A nanobody against a bacterial DUF3471 domain

How does a binder cover an oily patch while satisfying the polar groups all around it? That is the problem posed by this site on a bacterial DUF3471 domain-containing protein. Its strands expose a tryptophan among smaller side chains, and the neighboring loops present backbone groups and acidic residues, which give up their water most readily when offered another partner.

The target sequence is: LPTYAGTYDSAYWGPATISATESGLILTIGPARREYPLRHWEGDTFAFDPSGENAPPGSVSSARFADGTLTIDYFDENGLGTFTRGN

We begin with this nanobody: DVQLVESGGGLVQPGGSLRLSCAASGRTFSLSTMGWFRQAPGKAREFVVAISFDGRTDDAVSLEGRFTISRDNAKNTVYLQINSLRPEDTAVYYCASPRYYSRDITRDPDSFAYWGQGTLVTVSS

Here is the predicted structure of the unmutated complex.
């Protein structure tokens, strides 16, 4: 879990921060800095339940870690949902 | 890149059975809702059946339970078992999936973003 922790950057979406806690990983993203607990799904893929005006009830997103990147399905419209571990 | 590829169509006699397959790639299949639609010549694309990622199914009542969907997450594949085939089942059958993952199943073709090329099922009259 601590291996995934860090800040991942997208020029389009801004930063996504992954925090390792005793309860697991937390994704913090967006201008409102919304927090989403990540549920382990399979391999390096996690799932969370996006919320807000554009996320109908029942919505699910993946968050997949690979080679210093984080791809978040909910933000991956037009292929823009890959964040790169930065700074 | 999401890709859906159907197979298994062909010519069958009335009363026969077919099993269609749809291989999926480019997404987390185990989180995907998968659906089957069909389109007969000159008709609108019609909902047949769908399956959620947790295995719940929703099928068109007019098809009288003759169409059964199942999934194999290890093979990234969804199946459509078609029994008691009738000439009116002649159509191109399409596998489809919505853009976003959801616990809820939709029947609306406009809610499906990814579509295969289709596989033709012909039932002789």
């Amino acid at each position: 879990l601590p291996t995934y922790a860090g800040t991942y950057d997208s020029a389009y979406w801004g930063p996504a921060t992954i925090s390792a806690t005793e309860s697991g990983l937390i994704l913090t993203i967006g201008p409102a800095r919304r927090e989403y607990p990540l549920r382990h799904w399979e391999g390096d893929t996690f799932a969370f339940d996006p919320s807000g005006e554009n996320a109908p009830p029942g919505s699910v997103s993946s968050a997949r870690f690979a080679d210093g990147t984080l791809t978040i399905d909910y933000f991956d419209e037009n292929g823009l949902g890959t964040f790169t571990r930065g700074n | 890149d999401v890709q859906l590829v159907e197979s298994g169509g062909g010519l069958v006699q009335p009363g026969g059975s077919l099993r269609l397959s749809c291989a999926a790639s480019g997404r987390t299949f185990s989180l995907s809702t998968m659906g089957w639609f069909r389109q007969a010549p000159g008709k609108a694309r019609e909902f047949v059946v769908a399956i959620s990622f947790d295995g719940r199914t929703d099928d068109a009542v007019s098809l009288e339970g003759r169409f059964t969907i199942s999934r194999d997450n290890a093979k990234n594949t969804v199946y459509l078992q078609i029994n008691s085939l009738r000439p009116e089942d002649t159509a191109v059958y399409y596998c489809a999936s919505p853009r976003y993952y959801s616990r809820d199943i939709t029947r609306d073709p406009d809610s499906f973003a990814y579509w295969g090329q289709g596989t033709l099922v012909t039932v002789s009259s």

Numbering runs sequentially along each chain and follows no antibody convention. Every structure and every verdict on binding here comes from computation, with no experimental measurement behind it. Each variant is compared with the best design so far, which I call the working design.

We start in the binder's CDR1 with L31I. The leucine rests against the target's W41, A47 and S62. When L31I is applied, contact with the target should strengthen. Isoleucine keeps those partners and also reaches V60, and the pose shifts. The binder's T28 gains packing and a hydrogen bond with the target's T45, and its R99 gains a hydrogen bond to the backbone of the target's Y74. Meanwhile R99 loses its salt bridge to D73, the binder's Y100 loses its hydrogen bond to E77, and its Y101 leaves D73. Moving the side chain's branch closer to the backbone probably suits the nonpolar patch, though the gain may owe as much to the new pose. L31I is carried forward.

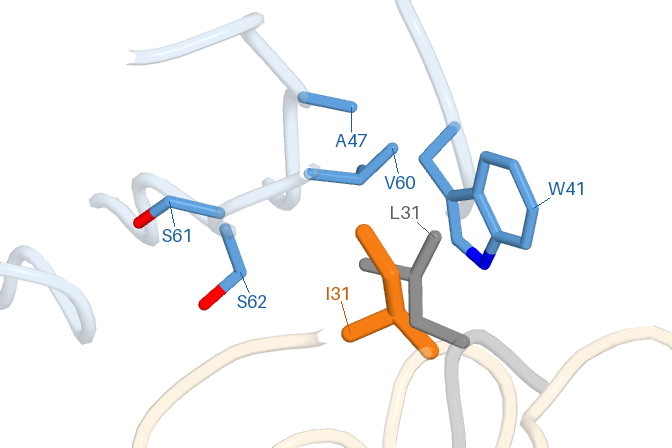
L31I beside the target's W41, A47, V60 and S62, with the old side chain gray, the new one orange and target residues blue. Throughout, dashed lines are the polar contacts of just the one model drawn; the text counts only contacts that most of the models share.

Next comes I31V, replacing the isoleucine that now touches the target's W41, A47, V60 and S62. Introduced into the working design, it greatly weakens predicted binding. No reliable pose emerges. Valine has the same early branch but one carbon fewer, so it may be too short to fill the patch.

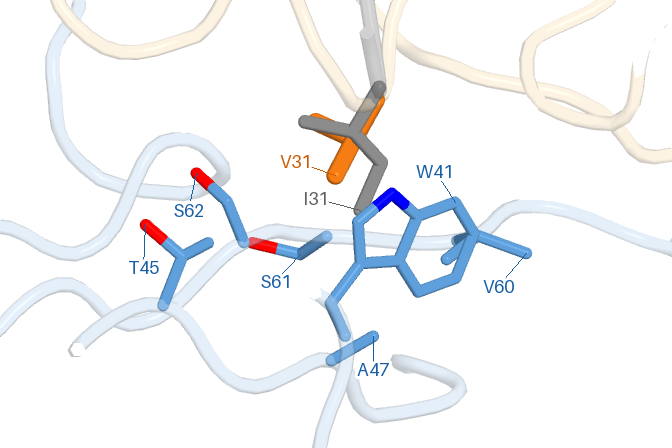
I31V with the target's W41, A47, V60 and S62.

One position earlier, we try S30W. The binder's serine hydrogen-bonds to the target's W41 and E42. Evaluating S30W suggests much poorer binding. The variant cannot be placed with confidence. A large indole presumably crowds a spot where a small hydroxyl fits close against its partners.

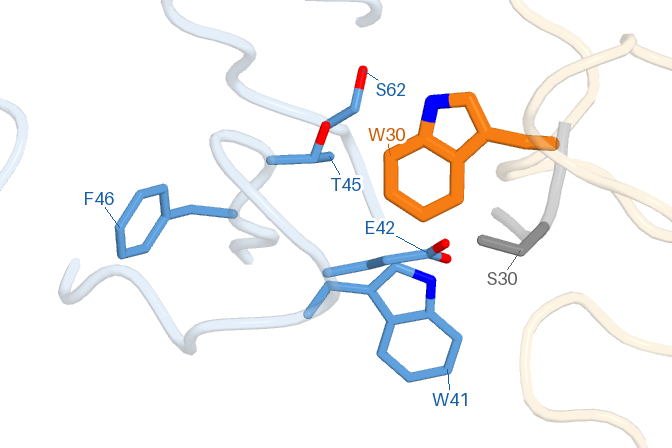
S30W with the target's W41, E42 and T45.

Now to CDR3 and Y114W, where the binder's tyrosine hydrogen-bonds to the target's D76. Set against the working design, this variant is predicted to bind far more weakly. Tryptophan only grazes D73 and D76, and the hydrogen bond is gone. Its ring NH can donate a bond, but apparently not from where the tyrosine hydroxyl sits.

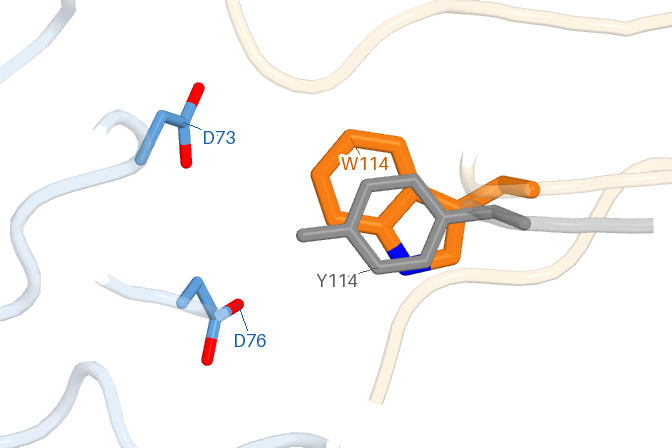
Y114W with the target's D73 and D76.

R103S replaces a CDR3 arginine that, in the working design, only brushes the target's P57 and G58. The prediction classes this variant as strongly affinity-reducing. It has no dependable pose, and such faint contacts do not explain the loss. Perhaps the arginine supports its own loop, or its charge helps near an acidic target.

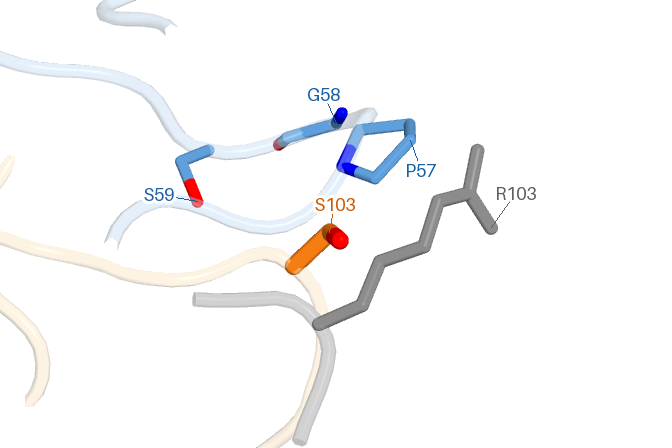
R103S, overlaid on the earlier design's pose, with the target's P57, G58 and S59.

Consider Y101R. This CDR3 tyrosine lies against the target's V60, and the two residues share a backbone-to-backbone hydrogen bond. With Y101R applied, the modelled interaction should weaken sharply. The binder finds no convincing placement. A long, charged side chain may be hard to accommodate where the backbone must come so close to a nonpolar valine.

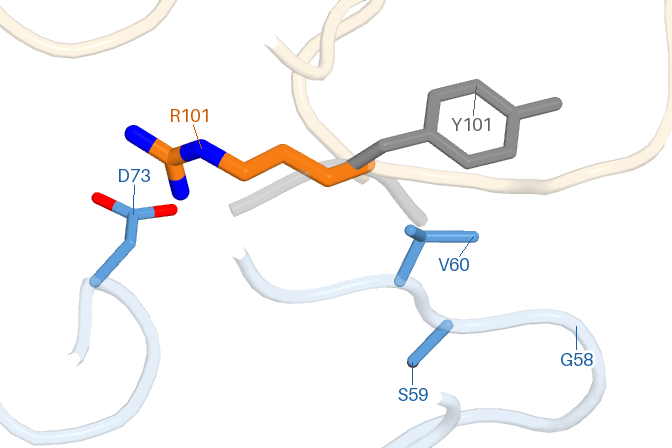
Y101R with the target's G58, S59 and V60.

In CDR2, F53L replaces a phenylalanine nestled against the target's W41 and V60. Once it enters the working design, predicted binding is severely weakened. The pose becomes uncertain. Leucine is still hydrophobic, so the likely loss is the reach and flat face of the ring beside the tryptophan.

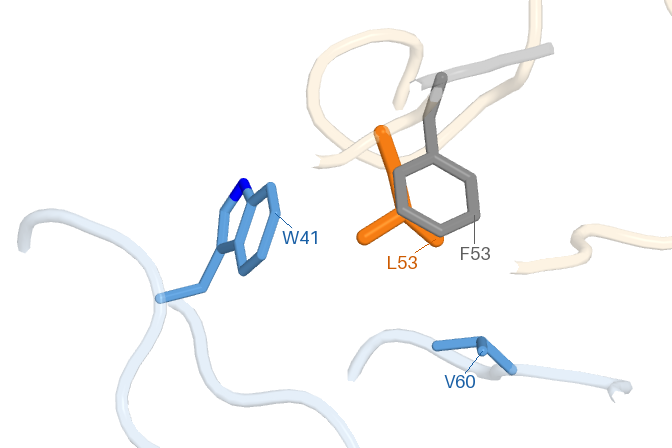
F53L with the target's W41 and V60.

Back in CDR3, we have R99Y. The arginine hydrogen-bonds to the backbone of the target's Y74 and lies along D76 and E77. The calculation suggests much poorer binding for this variant. No trustworthy pose is found. A rigid, neutral ring seems a poor substitute for a flexible, positive side chain on this acidic loop.

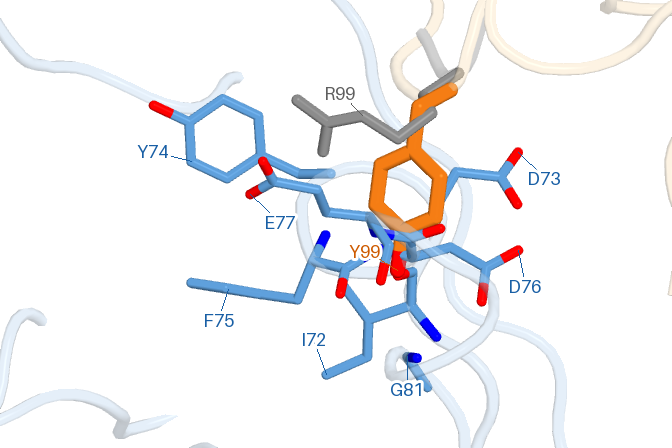
R99Y, overlaid on the earlier design's pose, with the target's D73, Y74, D76 and E77.

S102R changes a CDR3 serine that makes only glancing contact with the target's P56 and S59. Of the two designs, the variant is expected to bind far more weakly. Its position on the target is unresolved. The serine's contacts offer little explanation, though arginine may simply be too large where the two loops meet.

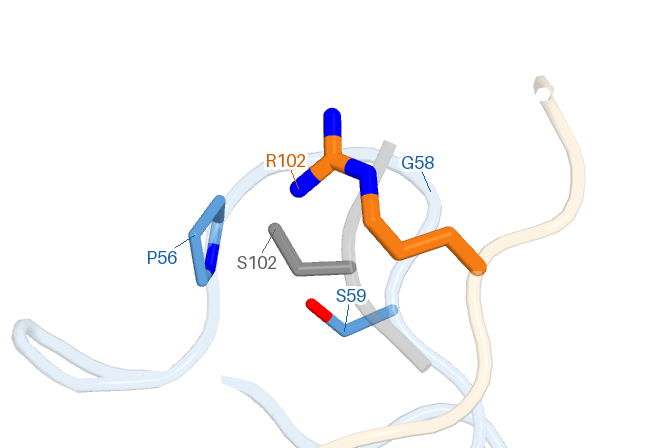
S102R with the target's P56, G58 and S59.

T28N takes us to CDR1, where the threonine both presses against the target's T45 and hydrogen-bonds to it. This replacement is classed as a large loss of predicted affinity. No pose stands out as reliable. Asparagine can also form hydrogen bonds, but its amide has a different reach and shape, which may suit T45 less well.

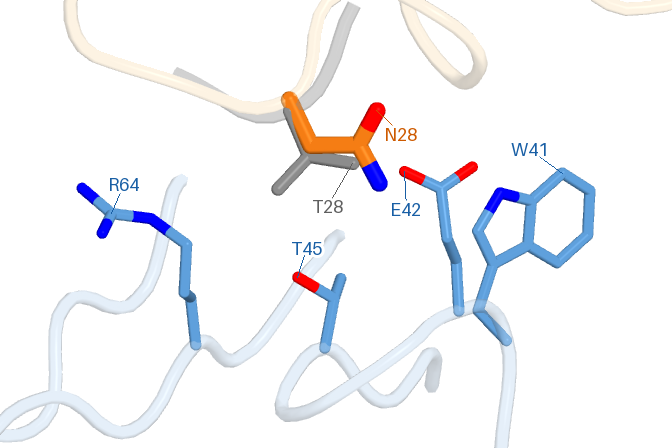
T28N, overlaid on the earlier design's pose, with the target's W41, E42, T45 and R64.

With I31T we return to the isoleucine on the target's W41, A47, V60 and S62. When it is applied, predicted contact with the target falls away steeply. The model yields no secure pose. Threonine is short like valine and also brings a hydroxyl to a largely nonpolar patch, so both size and polarity probably count against it.

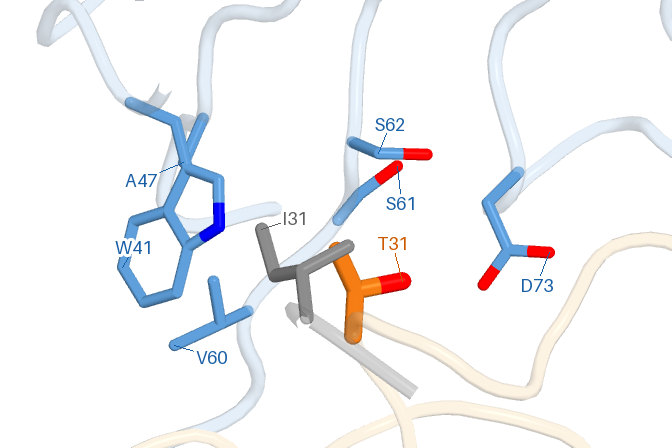
I31T with the target's W41, A47, V60 and S62.

R99M revisits the arginine that bonds to the target's Y74 backbone and rests on D76 and E77. Brought into the working design, it leaves computed binding much weaker. The placement is unreliable. Methionine is long and flexible, so this result, together with tyrosine's, suggests that the position needs arginine's charged, hydrogen-bonding tip.

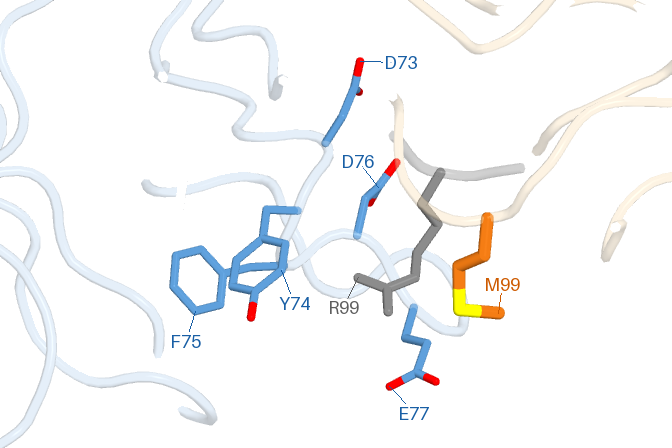
R99M with the target's D73, Y74, D76 and E77.

Now Y101S, at the tyrosine that leans on the target's V60 and pairs with its backbone. Evaluating this variant suggests better binding. Serine gives up the packing but keeps the backbone hydrogen bond, and the binder's R103 gains a backbone-to-backbone bond with the target's G58. A small side chain plausibly lets the two loops lie closer together, which would also fit the result with bulky arginine here. Y101S joins L31I in the working design.

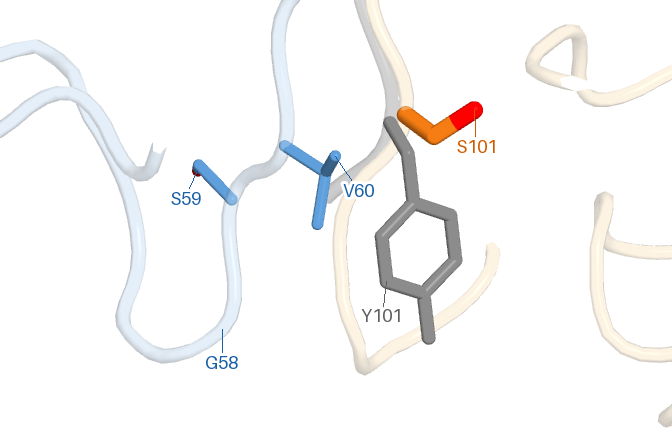
Y101S with the target's G58, S59 and V60.

On that new background comes Y114R, replacing the tyrosine that hydrogen-bonds to the target's D76. Compared with the working design, the variant is predicted to bind much more weakly. It settles into no credible pose. Arginine could in principle pair with aspartate, but both it and tryptophan fare badly, so the exact placement of the tyrosine's ring and hydroxyl seems to matter.

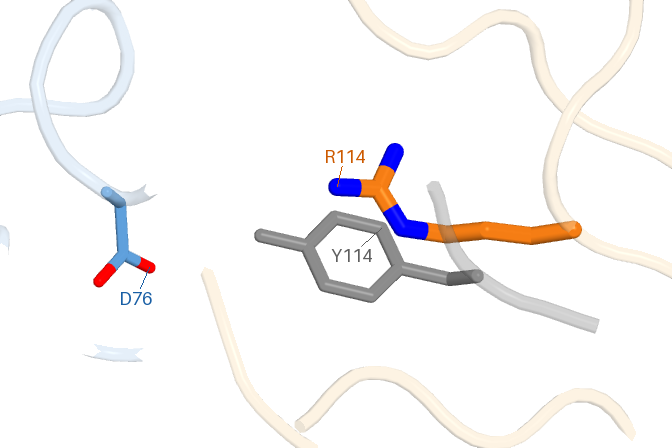
Y114R with the target's D76.

T28N is now tried with S101 present, the threonine still touching and hydrogen-bonding to the target's T45. The predicted classification is strongly affinity-reducing. This time there is a pose, and asparagine keeps both kinds of contact with T45. The contacts therefore do not explain the drop, although the preference for threonine holds on both backgrounds.

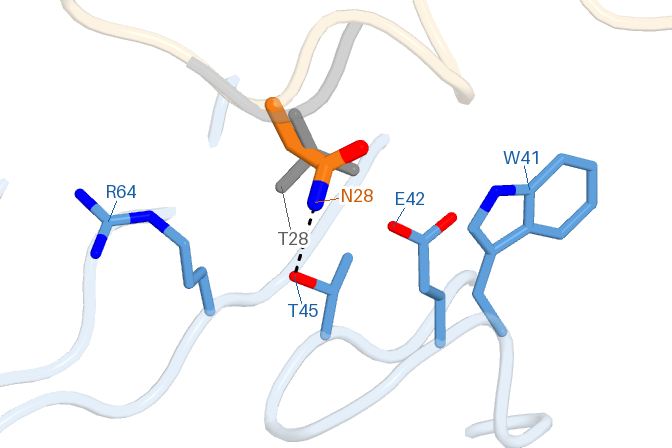
T28N with the target's W41, E42, T45 and R64.

F53I replaces the CDR2 ring that sits on the target's W41 and V60. With this change, the modelled interaction should weaken greatly. Isoleucine touches both residues, but contacts elsewhere rearrange. The binder's S30 gains a backbone hydrogen bond to W41, its R99 a salt bridge to D73, and its S102 a hydrogen bond to the G58 backbone. Its T28 loses the bond to T45, while R99 loses the Y74 backbone and its packing on D76. As with leucine, a smaller aliphatic group seems unable to seat the binder as the ring does.

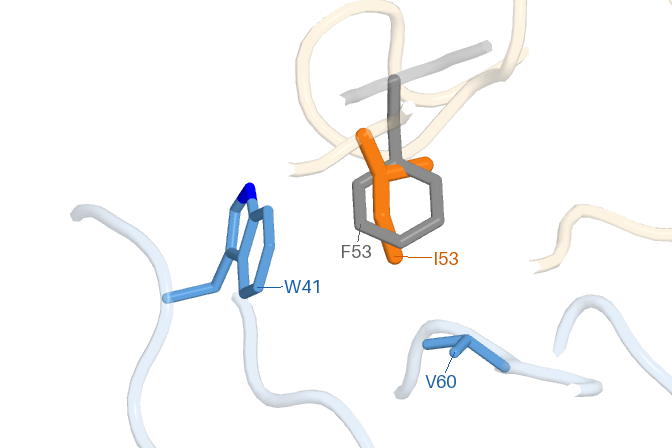
F53I with the target's W41 and V60.

I31R changes the isoleucine that covers the target's W41, A47, V60 and S62. When it is introduced into the working design, predicted binding is drastically weakened. No believable pose results. Arginine has length to spare, but it probably forces a bulky, charged group into a patch better suited to hydrocarbon.

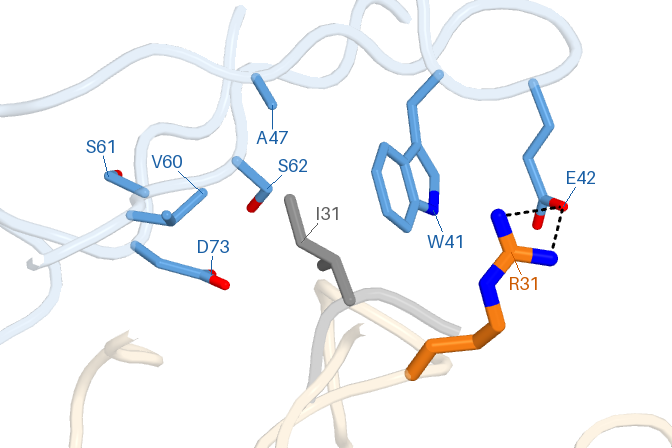
I31R with the target's W41, A47, V60 and S62.

The best design overall is therefore L31I+Y101S. It is predicted to bind better than the starting nanobody, and its modelled interface carries moderate confidence.

Its sequence is: DVQLVESGGGLVQPGGSLRLSCAASGRTFSISTMGWFRQAPGKAREFVVAISFDGRTDDAVSLEGRFTISRDNAKNTVYLQINSLRPEDTAVYYCASPRYSSRDITRDPDSFAYWGQGTLVTVSS

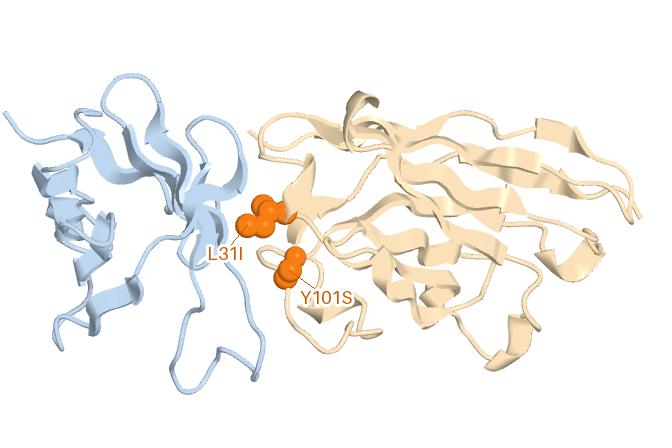
The whole final complex, with the target pale blue, the binder pale orange and the side chains that differ from the start shown as orange spheres.

So what does this target want? On the patch around its W41 and V60, the predictions favor closely fitted hydrophobic groups: isoleucine at binder position 31 and phenylalanine at 53. Beside them they favor small hydroxyl side chains, with the binder's T28 meeting the target's T45, and its S30 meeting W41 and E42.

Along the target's G58 to V60, they favor backbone pairing through binder positions 101 and 103, with small serines at 101 and 102 and arginine retained at 103. At the acidic loop, they favor the binder's R99, which in the final model bonds to the backbone of D73 and Y74 and forms a salt bridge with E77, and its Y114, which bonds to D76. The binder's R27 also pairs with D73, and its Y100 contacts N54, S59, S61 and Y74, but neither is tested by replacement.

The predictions argue against shortening position 31 or making it polar, removing the ring at 53, neutralizing 99, and crowding 30 or 102. They also discourage adding arginine merely because the target is acidic, since it fares badly at 31, 101, 102 and 114. Even conservative replacements can be costly here, so the modelled interface appears to depend on exact shape as much as on chemical class.